# Side-chain replacements in a minibinder for a Rhodoblastus protein

The target is a cyclic nucleotide-binding domain-containing protein from Rhodoblastus.

Target sequence: MSLESDVKALARLPIFSAFEPEALKLIAFAAEPVKFGAGDVLFRNGEVSDAGFLILSGSIMLDLGHGTMDNGKIVGPGALIGELALLAPTVHPSTAIARENATTLKLPRSLIRRVLEEFPESARRAREALRQEIEKFGDELDKARRAL

Starting binder sequence: MTEKEIKKLIENFEKNIDKVQVFFYFEGFEDAYDFLDKLMKVLKKAKSKKDIKKIIKVIKKIIKKGMKKADELEKN

Predicted structure:
């Protein structure tokens, strides 16, 4: 996979839409390629996260822990698993299992933190995007409280 | 609201609370981050609409306080 191809894949992701091109290049350059075989577990429900995974090939099943024979959500190339894990320690809401041989870019939170420290304008833009979503959520909380 | 509608409401709150926790982590508001996590655990166990309303009110206060503090830091 080329660096240019990886940068383009990152740039398509909403979390990175505010990032400067130079920040994306650094992420793509420093990201770790990781391969998974069919049946391999990327992470388990309830584990504290330290990285997200951008799928380059293959498919991953996200099992929400319902304990049923339902397959759960299946994601493929271009999808980012563990998006919020890139920014903060979060708990994985699902178990991620490779359905077939898959290749990924592993994006450690420590890498994203370093990139945001080096590119403060990218950090500012990401912060503002989150702020706007939180304001919308505040409005939803008001509506929900009144509906109860 | 039906019990089914309340469950969907709480699920939607979980997704949005994750975003709030990320924002608070960015701002260095780790105490508020931890408190929200505890409140979500209590919310998931709540049985009555009255208790759910009280918890939502507390969550909103924490979010409002954190956003106000973030705005003040941005101006300085």
């Amino acid at each position: 996979m080329s660096l240019e191809s990886d940068v383009k894949a990152l740039a398509r992701l909403p979390i990175f839409s505010a990032f400067e091109p130079e920040a994306l290049k650094l992420i793509a350059f420093a990201a770790e390629p990781v391969k998974f075989g069919a049946g391999d577990v990327l992470f388990r429900n309830g584990e504290v996260s330290d990285a997200g995974f951008l799928i380059l090939s293959g498919s991953i099943m996200l099992d929400l822990g319902h304990g049923t024979m339902d397959n759960g959500k299946i994601v493929g190339p271009g999808a980012l698993i563990g998006e919020l894990a890139l920014l903060a320690p979060t708990v994985h809401p699902s178990t991620a299992i490779a359905r077939e041989n898959a290749t990924t870019l592993k994006l450690p939170r420590s890498l994203i933190r370093r990139v945001l420290e080096e590119f403060p304008e990218s950090a500012r833009r990401a912060r503002e995007a989150l702020r706007q979503e939180i304001e919308k959520f505040g409005d939803e909380l008001d509506k929900a409280r009144r509906a109860l | 609201m039906t019990e089914k509608e309340i469950k969907k409401l709480i699920e939607n709150f979980e997704k949005n609370i994750d975003k709030v926790q990320v924002f608070f982590y960015f701002e260095g508001f780790e105490d508020a981050y931890d408190f929200l996590d505890k409140l979500m655990k209590v919310l998931k166990k709540a049985k009555s609409k009255k208790d759910i309303k009280k918890i939502i009110k507390v969550i909103k206060k924490i979010i409002k306080k954190g956003m106000k503090k973030a705005d003040e830091l941005e101006k300085n």

Every structure and binding outcome here is a computed prediction, and nothing has been measured.

## 1. What does F23V/K53N do to the starting design?

Result: This variant is a far poorer predicted binder. In the parent, F23 on helix 1 lies against the target's R127, L130 and I134, while K53 on helix 3 meets its R145 and L148. Both replacements shorten the side chain and may leave gaps, but there is no reliable pose to confirm this.

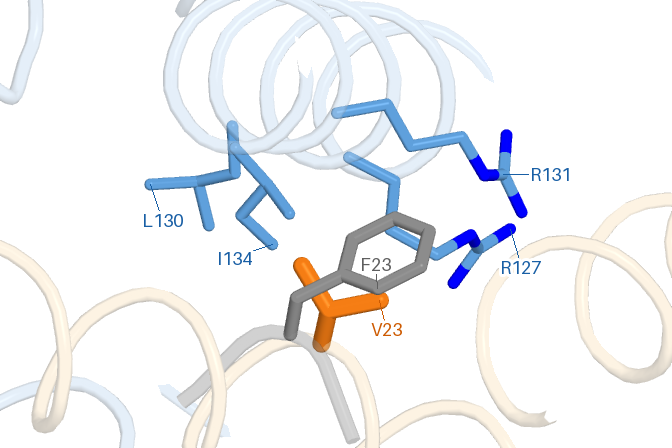
F23V beside target residues R127, L130, R131 and I134, with the old side chain gray, the new one orange and the target's residues blue. Here and below, any dashes link polar atoms that lie close in one sampled model; a bond that most other predictions lack is treated as absent in the text.

## 2. How does L9V/F23M compare?

Result: Computed binding goes down sharply, and the complex cannot be modelled with confidence. L9, on helix 1, touches the target's A144 in the parent. Both replacements stay hydrophobic, but valine has less reach than leucine and methionine lacks a flat ring. Either could be responsible.

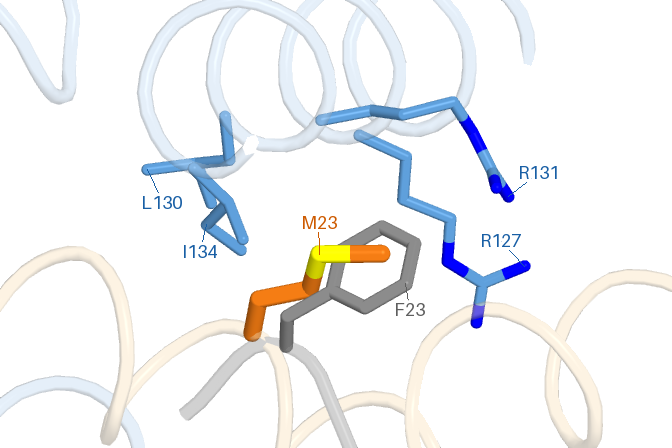
F23M with the target's R127, L130, R131 and I134.

## 3. What happens with I17Y/I52F?

Result: The variant is predicted to bind much more weakly. The parent's I17 (helix 1) rests on the target's F137, and I52 (helix 3) on its L148. Aromatic rings might crowd these sites, though the pose is too uncertain to tell.

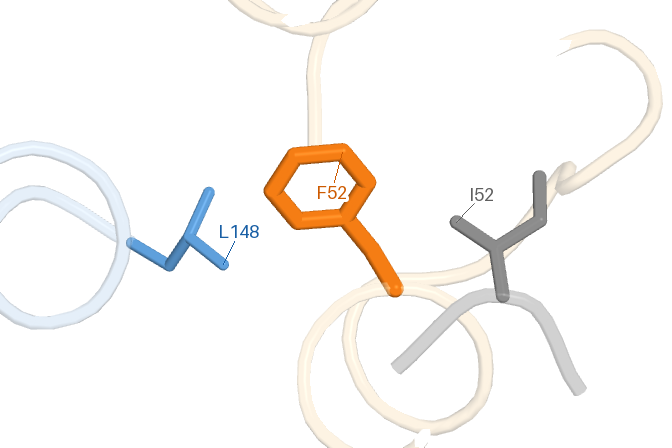
I52F next to the target's L148.

## 4. Where does M1F/Y25K lead?

Result: It is inferior by the score. At the binder's N-terminus, F1 keeps methionine's contacts with the target's A147 and L148. On helix 1, Y25 covers the target's L87, A88 and P89, whereas K25 loses L87 and hydrogen-bonds to the P89 backbone. Losing the ring's broad surface is a plausible cost, although Y25K is not tested alone.

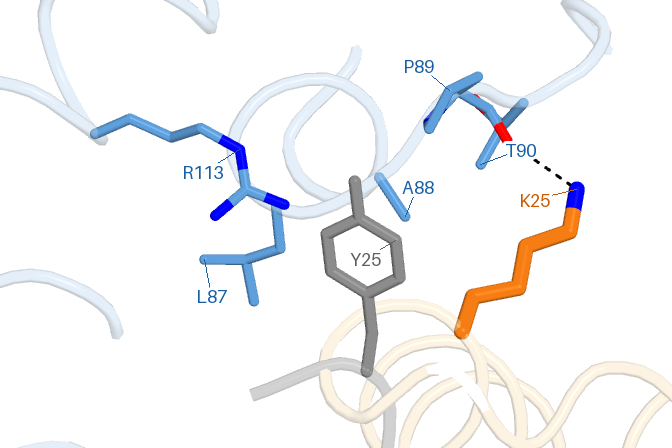
Y25K near the target's L87, A88, P89, T90 and R113.

## 5. What is the effect of Y33V/M67D?

Result: Predicted binding falls steeply, leaving no trustworthy pose. Y33, on helix 2, hydrogen-bonds to the backbone of the target's P89, which a valine side chain cannot do. M67, on helix 3, lies against the target's R131 and I134. Aspartate puts a short, charged group by that hydrophobic isoleucine, probably a poor match.

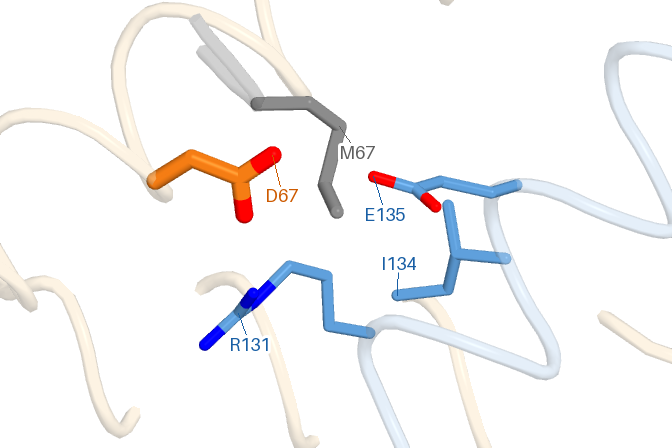
M67D among the target's R131, I134 and E135.

## 6. How does F13Q fare?

Result: This single replacement makes a poorer predicted binder. F13, on helix 1, spans the target's F137, L141 and A144. Glutamine keeps the first two but misses A144, and the binder's F23 also loses touch with target R127. This nonpolar patch seems to suit a large hydrophobic ring better than a polar amide.

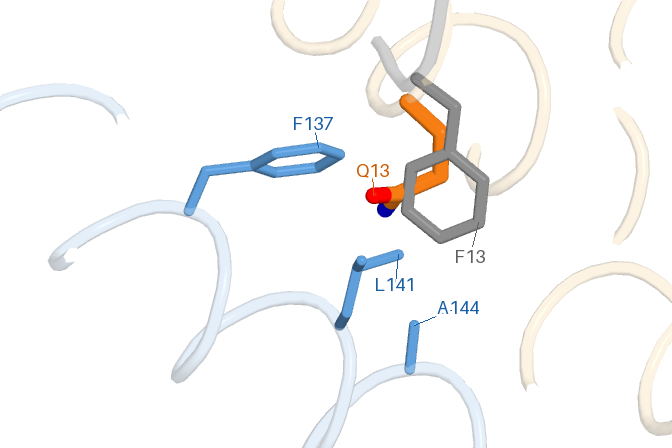
F13Q facing the target's F137, L141 and A144.

## 7. What does M1S/I17R change?

Result: Computed binding goes down. S1 no longer holds the target's A147 and L148, and R17 leaves its F137. The binder's F13 and N16 lose contacts too, while T2, L9 and I59 gain some. Giving up two hydrophobic side chains appears to unsettle the packing along the target's last helix.

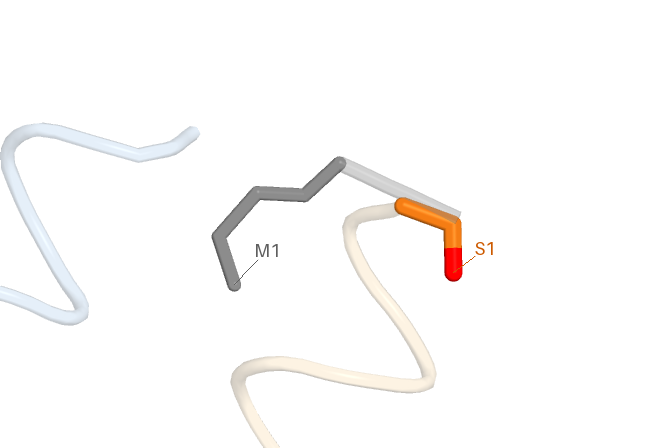
M1S, with the old binder laid onto the new pose and no target residue close enough to draw.

## 8. What comes of E27Y/I56L?

Result: The variant is predicted to bind more tightly and becomes the parent. On helix 1, E27's salt bridge with the target's R127 gives way to a tyrosine that both hydrogen-bonds to the arginine and lies against it. The binder's F26 also gains contact with R127, as F23 loses it. On helix 3, position 56 shifts from the target's L141 to its R145. Aromatic rings pair well with arginine, which may explain the gain, but the two replacements cannot be separated.

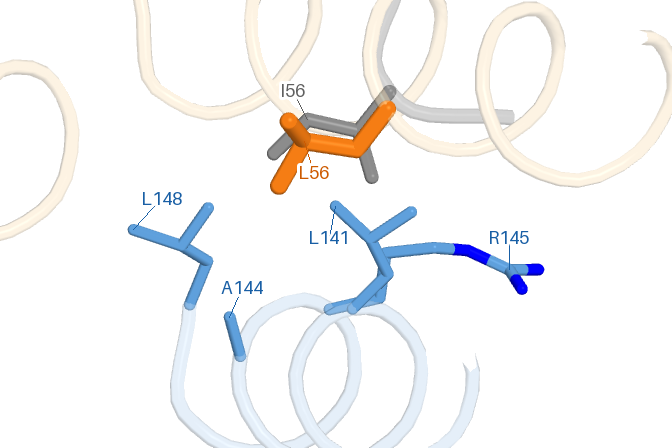
I56L with the target's L141, A144, R145 and L148.

## 9. How does the new parent respond to V22D/F23E?

Result: It becomes a much poorer predicted binder, with no dependable pose. The parent's V22 nestles against the target's L84, L87 and L130, and F23 against its L130, R131 and I134. Two carboxylates would have to shed water to enter this largely hydrophobic surface, which is likely to be costly.

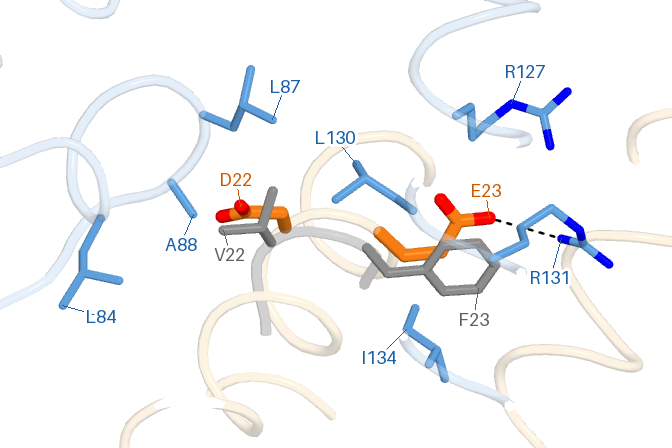
V22D and F23E beside the target's L84, L87, A88, R127, L130, R131 and I134.

## 10. What does F26Q do?

Result: Computed binding goes up, and Q26 is carried forward. F26, on helix 1, touches the target's L87, L116, R127 and L130. Glutamine trades that packing for a hydrogen bond to the L87 backbone, and the binder's V22, Y25 and M67 each shed a contact as well. Satisfying a backbone polar group may be worth more here than the lost nonpolar surface.

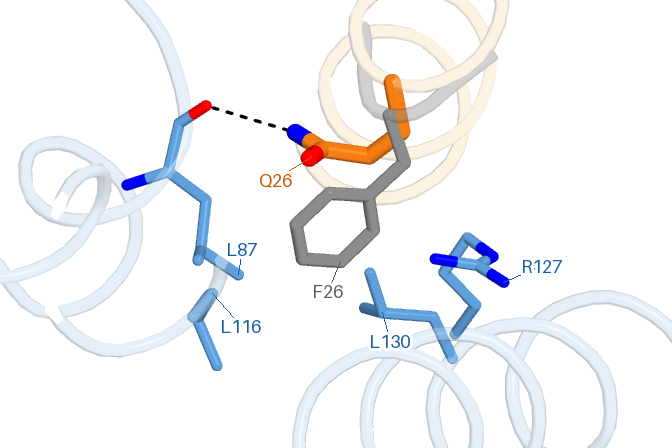
F26Q near the target's L87, L116, R127 and L130.

## 11. What is the effect of F23Y?

Result: The variant is a better predicted binder and takes over as parent. Tyrosine keeps the ring and meets the same target residues, L130, R131 and I134. Elsewhere, the binder's Q26 gains contact with target R127, I59 with L141 and M67 with E135, while K60 leaves L141. No hydrogen bond appears for the hydroxyl, so the benefit may come from a subtle resettling of the interface.

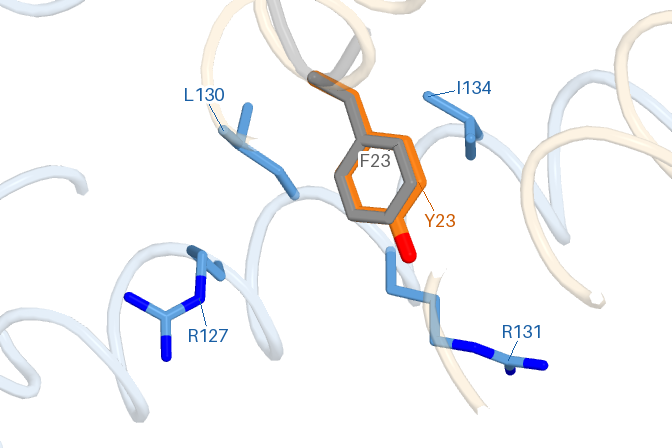
F23Y with the target's R127, L130, R131 and I134.

## 12. How does N16K compare with the parent?

Result: Predicted binding is about the same, so N16 stays. On helix 1, lysine retains asparagine's contact with the target's F137 and adds a salt bridge to its E140. Water may compete for this charge pair well enough to cancel any benefit.

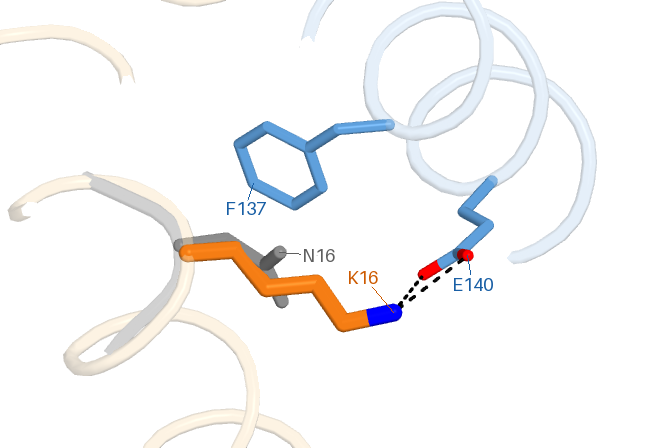
N16K beside the target's F137 and E140.

## 13. What happens with I63L/E74I?

Result: The variant is far inferior by the score. On helix 3, position 63 moves from the target's F137 to its I134, and I74 loses glutamate's salt bridge with target R127. The binder's Q26 also parts from R127. Weaker support around that arginine could explain the drop, but so could the altered packing at 63.

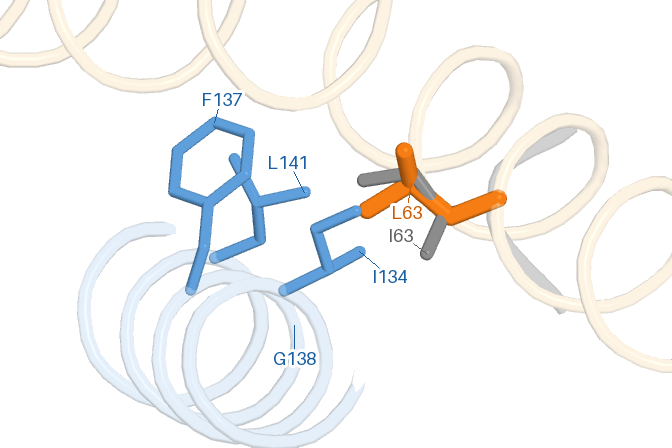
I63L among the target's I134, F137, G138 and L141.

## 14. How does D18W fare?

Result: It is predicted to bind more weakly. D18, on helix 1, only grazes the target's L84. Tryptophan reaches both L84 and P93, but the binder's K19 loses its own contact with L84. The bulky ring may displace a useful neighbour, though the contacts do not fully explain the loss.

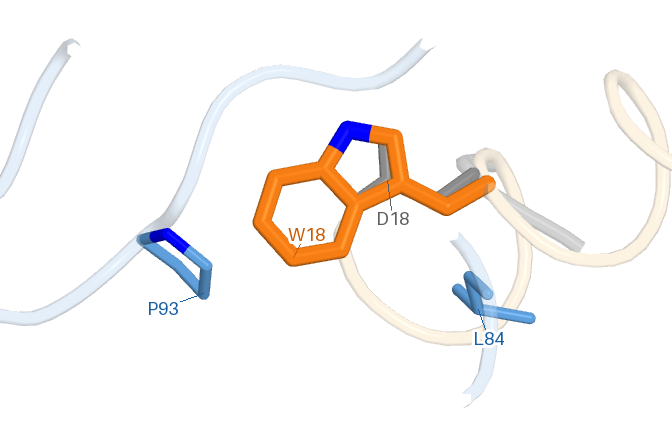
D18W next to the target's L84 and P93.

## 15. Where does Y33F/K57L lead?

Result: Computed binding hardly moves, and the parent is kept. F33 cannot hydrogen-bond to the target's P89 backbone and only brushes that residue. On helix 3, L57 still touches the target's R145 without placing a positive charge beside it. The effects may offset each other, or both may be small.

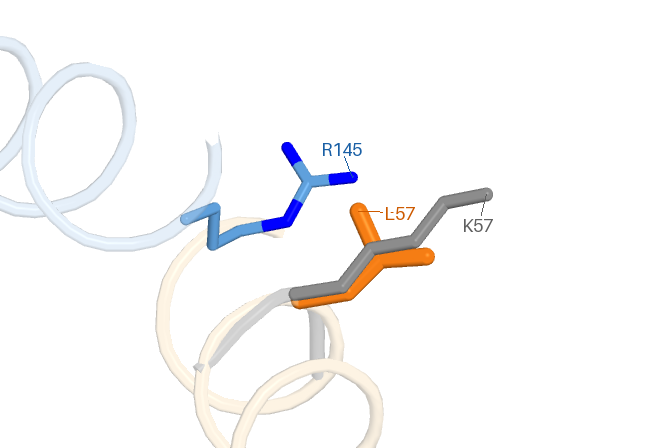
K57L against the target's R145.

## 16. What does K45A change?

Result: The variant is level with the parent by the score and is not adopted. Neither lysine nor alanine at this helix 2 position makes a lasting contact with the target, which fits the lack of effect.

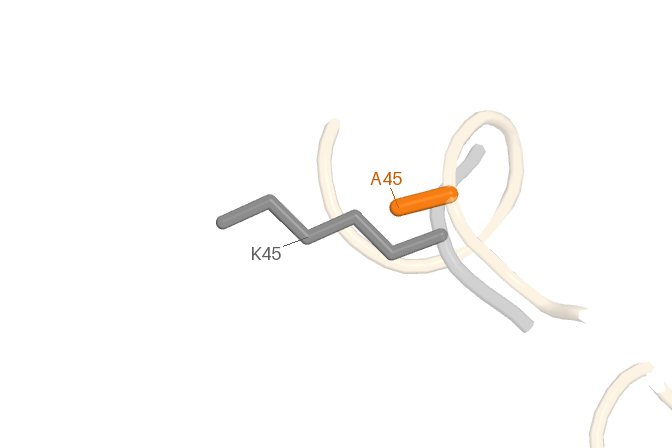
K45A, with no target residue near enough to be shown.

## 17. What is the effect of K57Y?

Result: Predicted binding is essentially unchanged, and K57 remains. Like leucine, tyrosine keeps the contact with the target's R145 and removes the pairing of like charges. That repulsion apparently costs little.

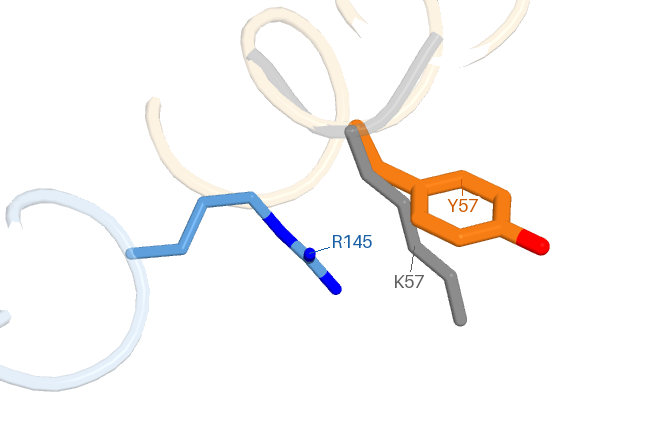
K57Y beside the target's R145.

## The best design and what the target wants

The best design is variant 11, carrying F23Y/F26Q/E27Y/I56L. It is a far better predicted binder than the starting design, and its interface is modelled with confidence.

Final binder sequence: MTEKEIKKLIENFEKNIDKVQVYFYQYGFEDAYDFLDKLMKVLKKAKSKKDIKKILKVIKKIIKKGMKKADELEKN

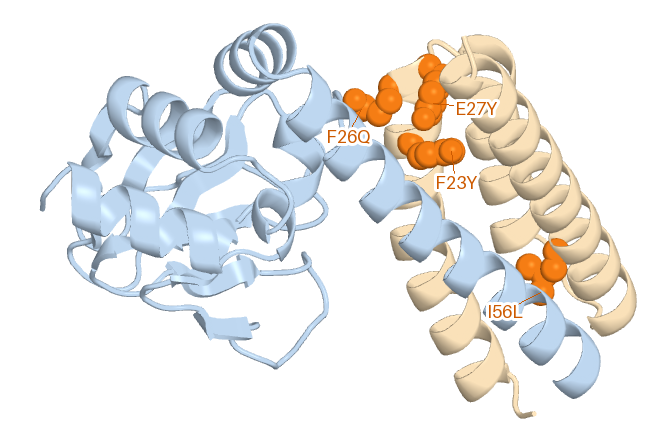
The whole final complex, with the target pale blue, the binder pale orange and the side chains that differ from the start as orange spheres.

The predictions favor hydrophobic cover along the target's helix from L130 to L148, supplied by binder helices 1 and 3. Single replacements give the clearest guidance: phenylalanine over glutamine at 13, tyrosine over phenylalanine at 23, and glutamine over phenylalanine at 26, where it can bond to the target's L87 backbone.

Paired replacements give more tentative support to Y27 and E74 around the target's R127, and to L56 beside its R145. They also favor keeping the binder's I17, V22, Y25, I52, I63 and M67 on their largely nonpolar partners.

The computed results argue against charges at binder positions 17, 22, 23 and 67, against losing the ring at 23, and against tryptophan at 18. Adding a salt bridge at 16 or removing the positive charge at 57 brings no predicted gain.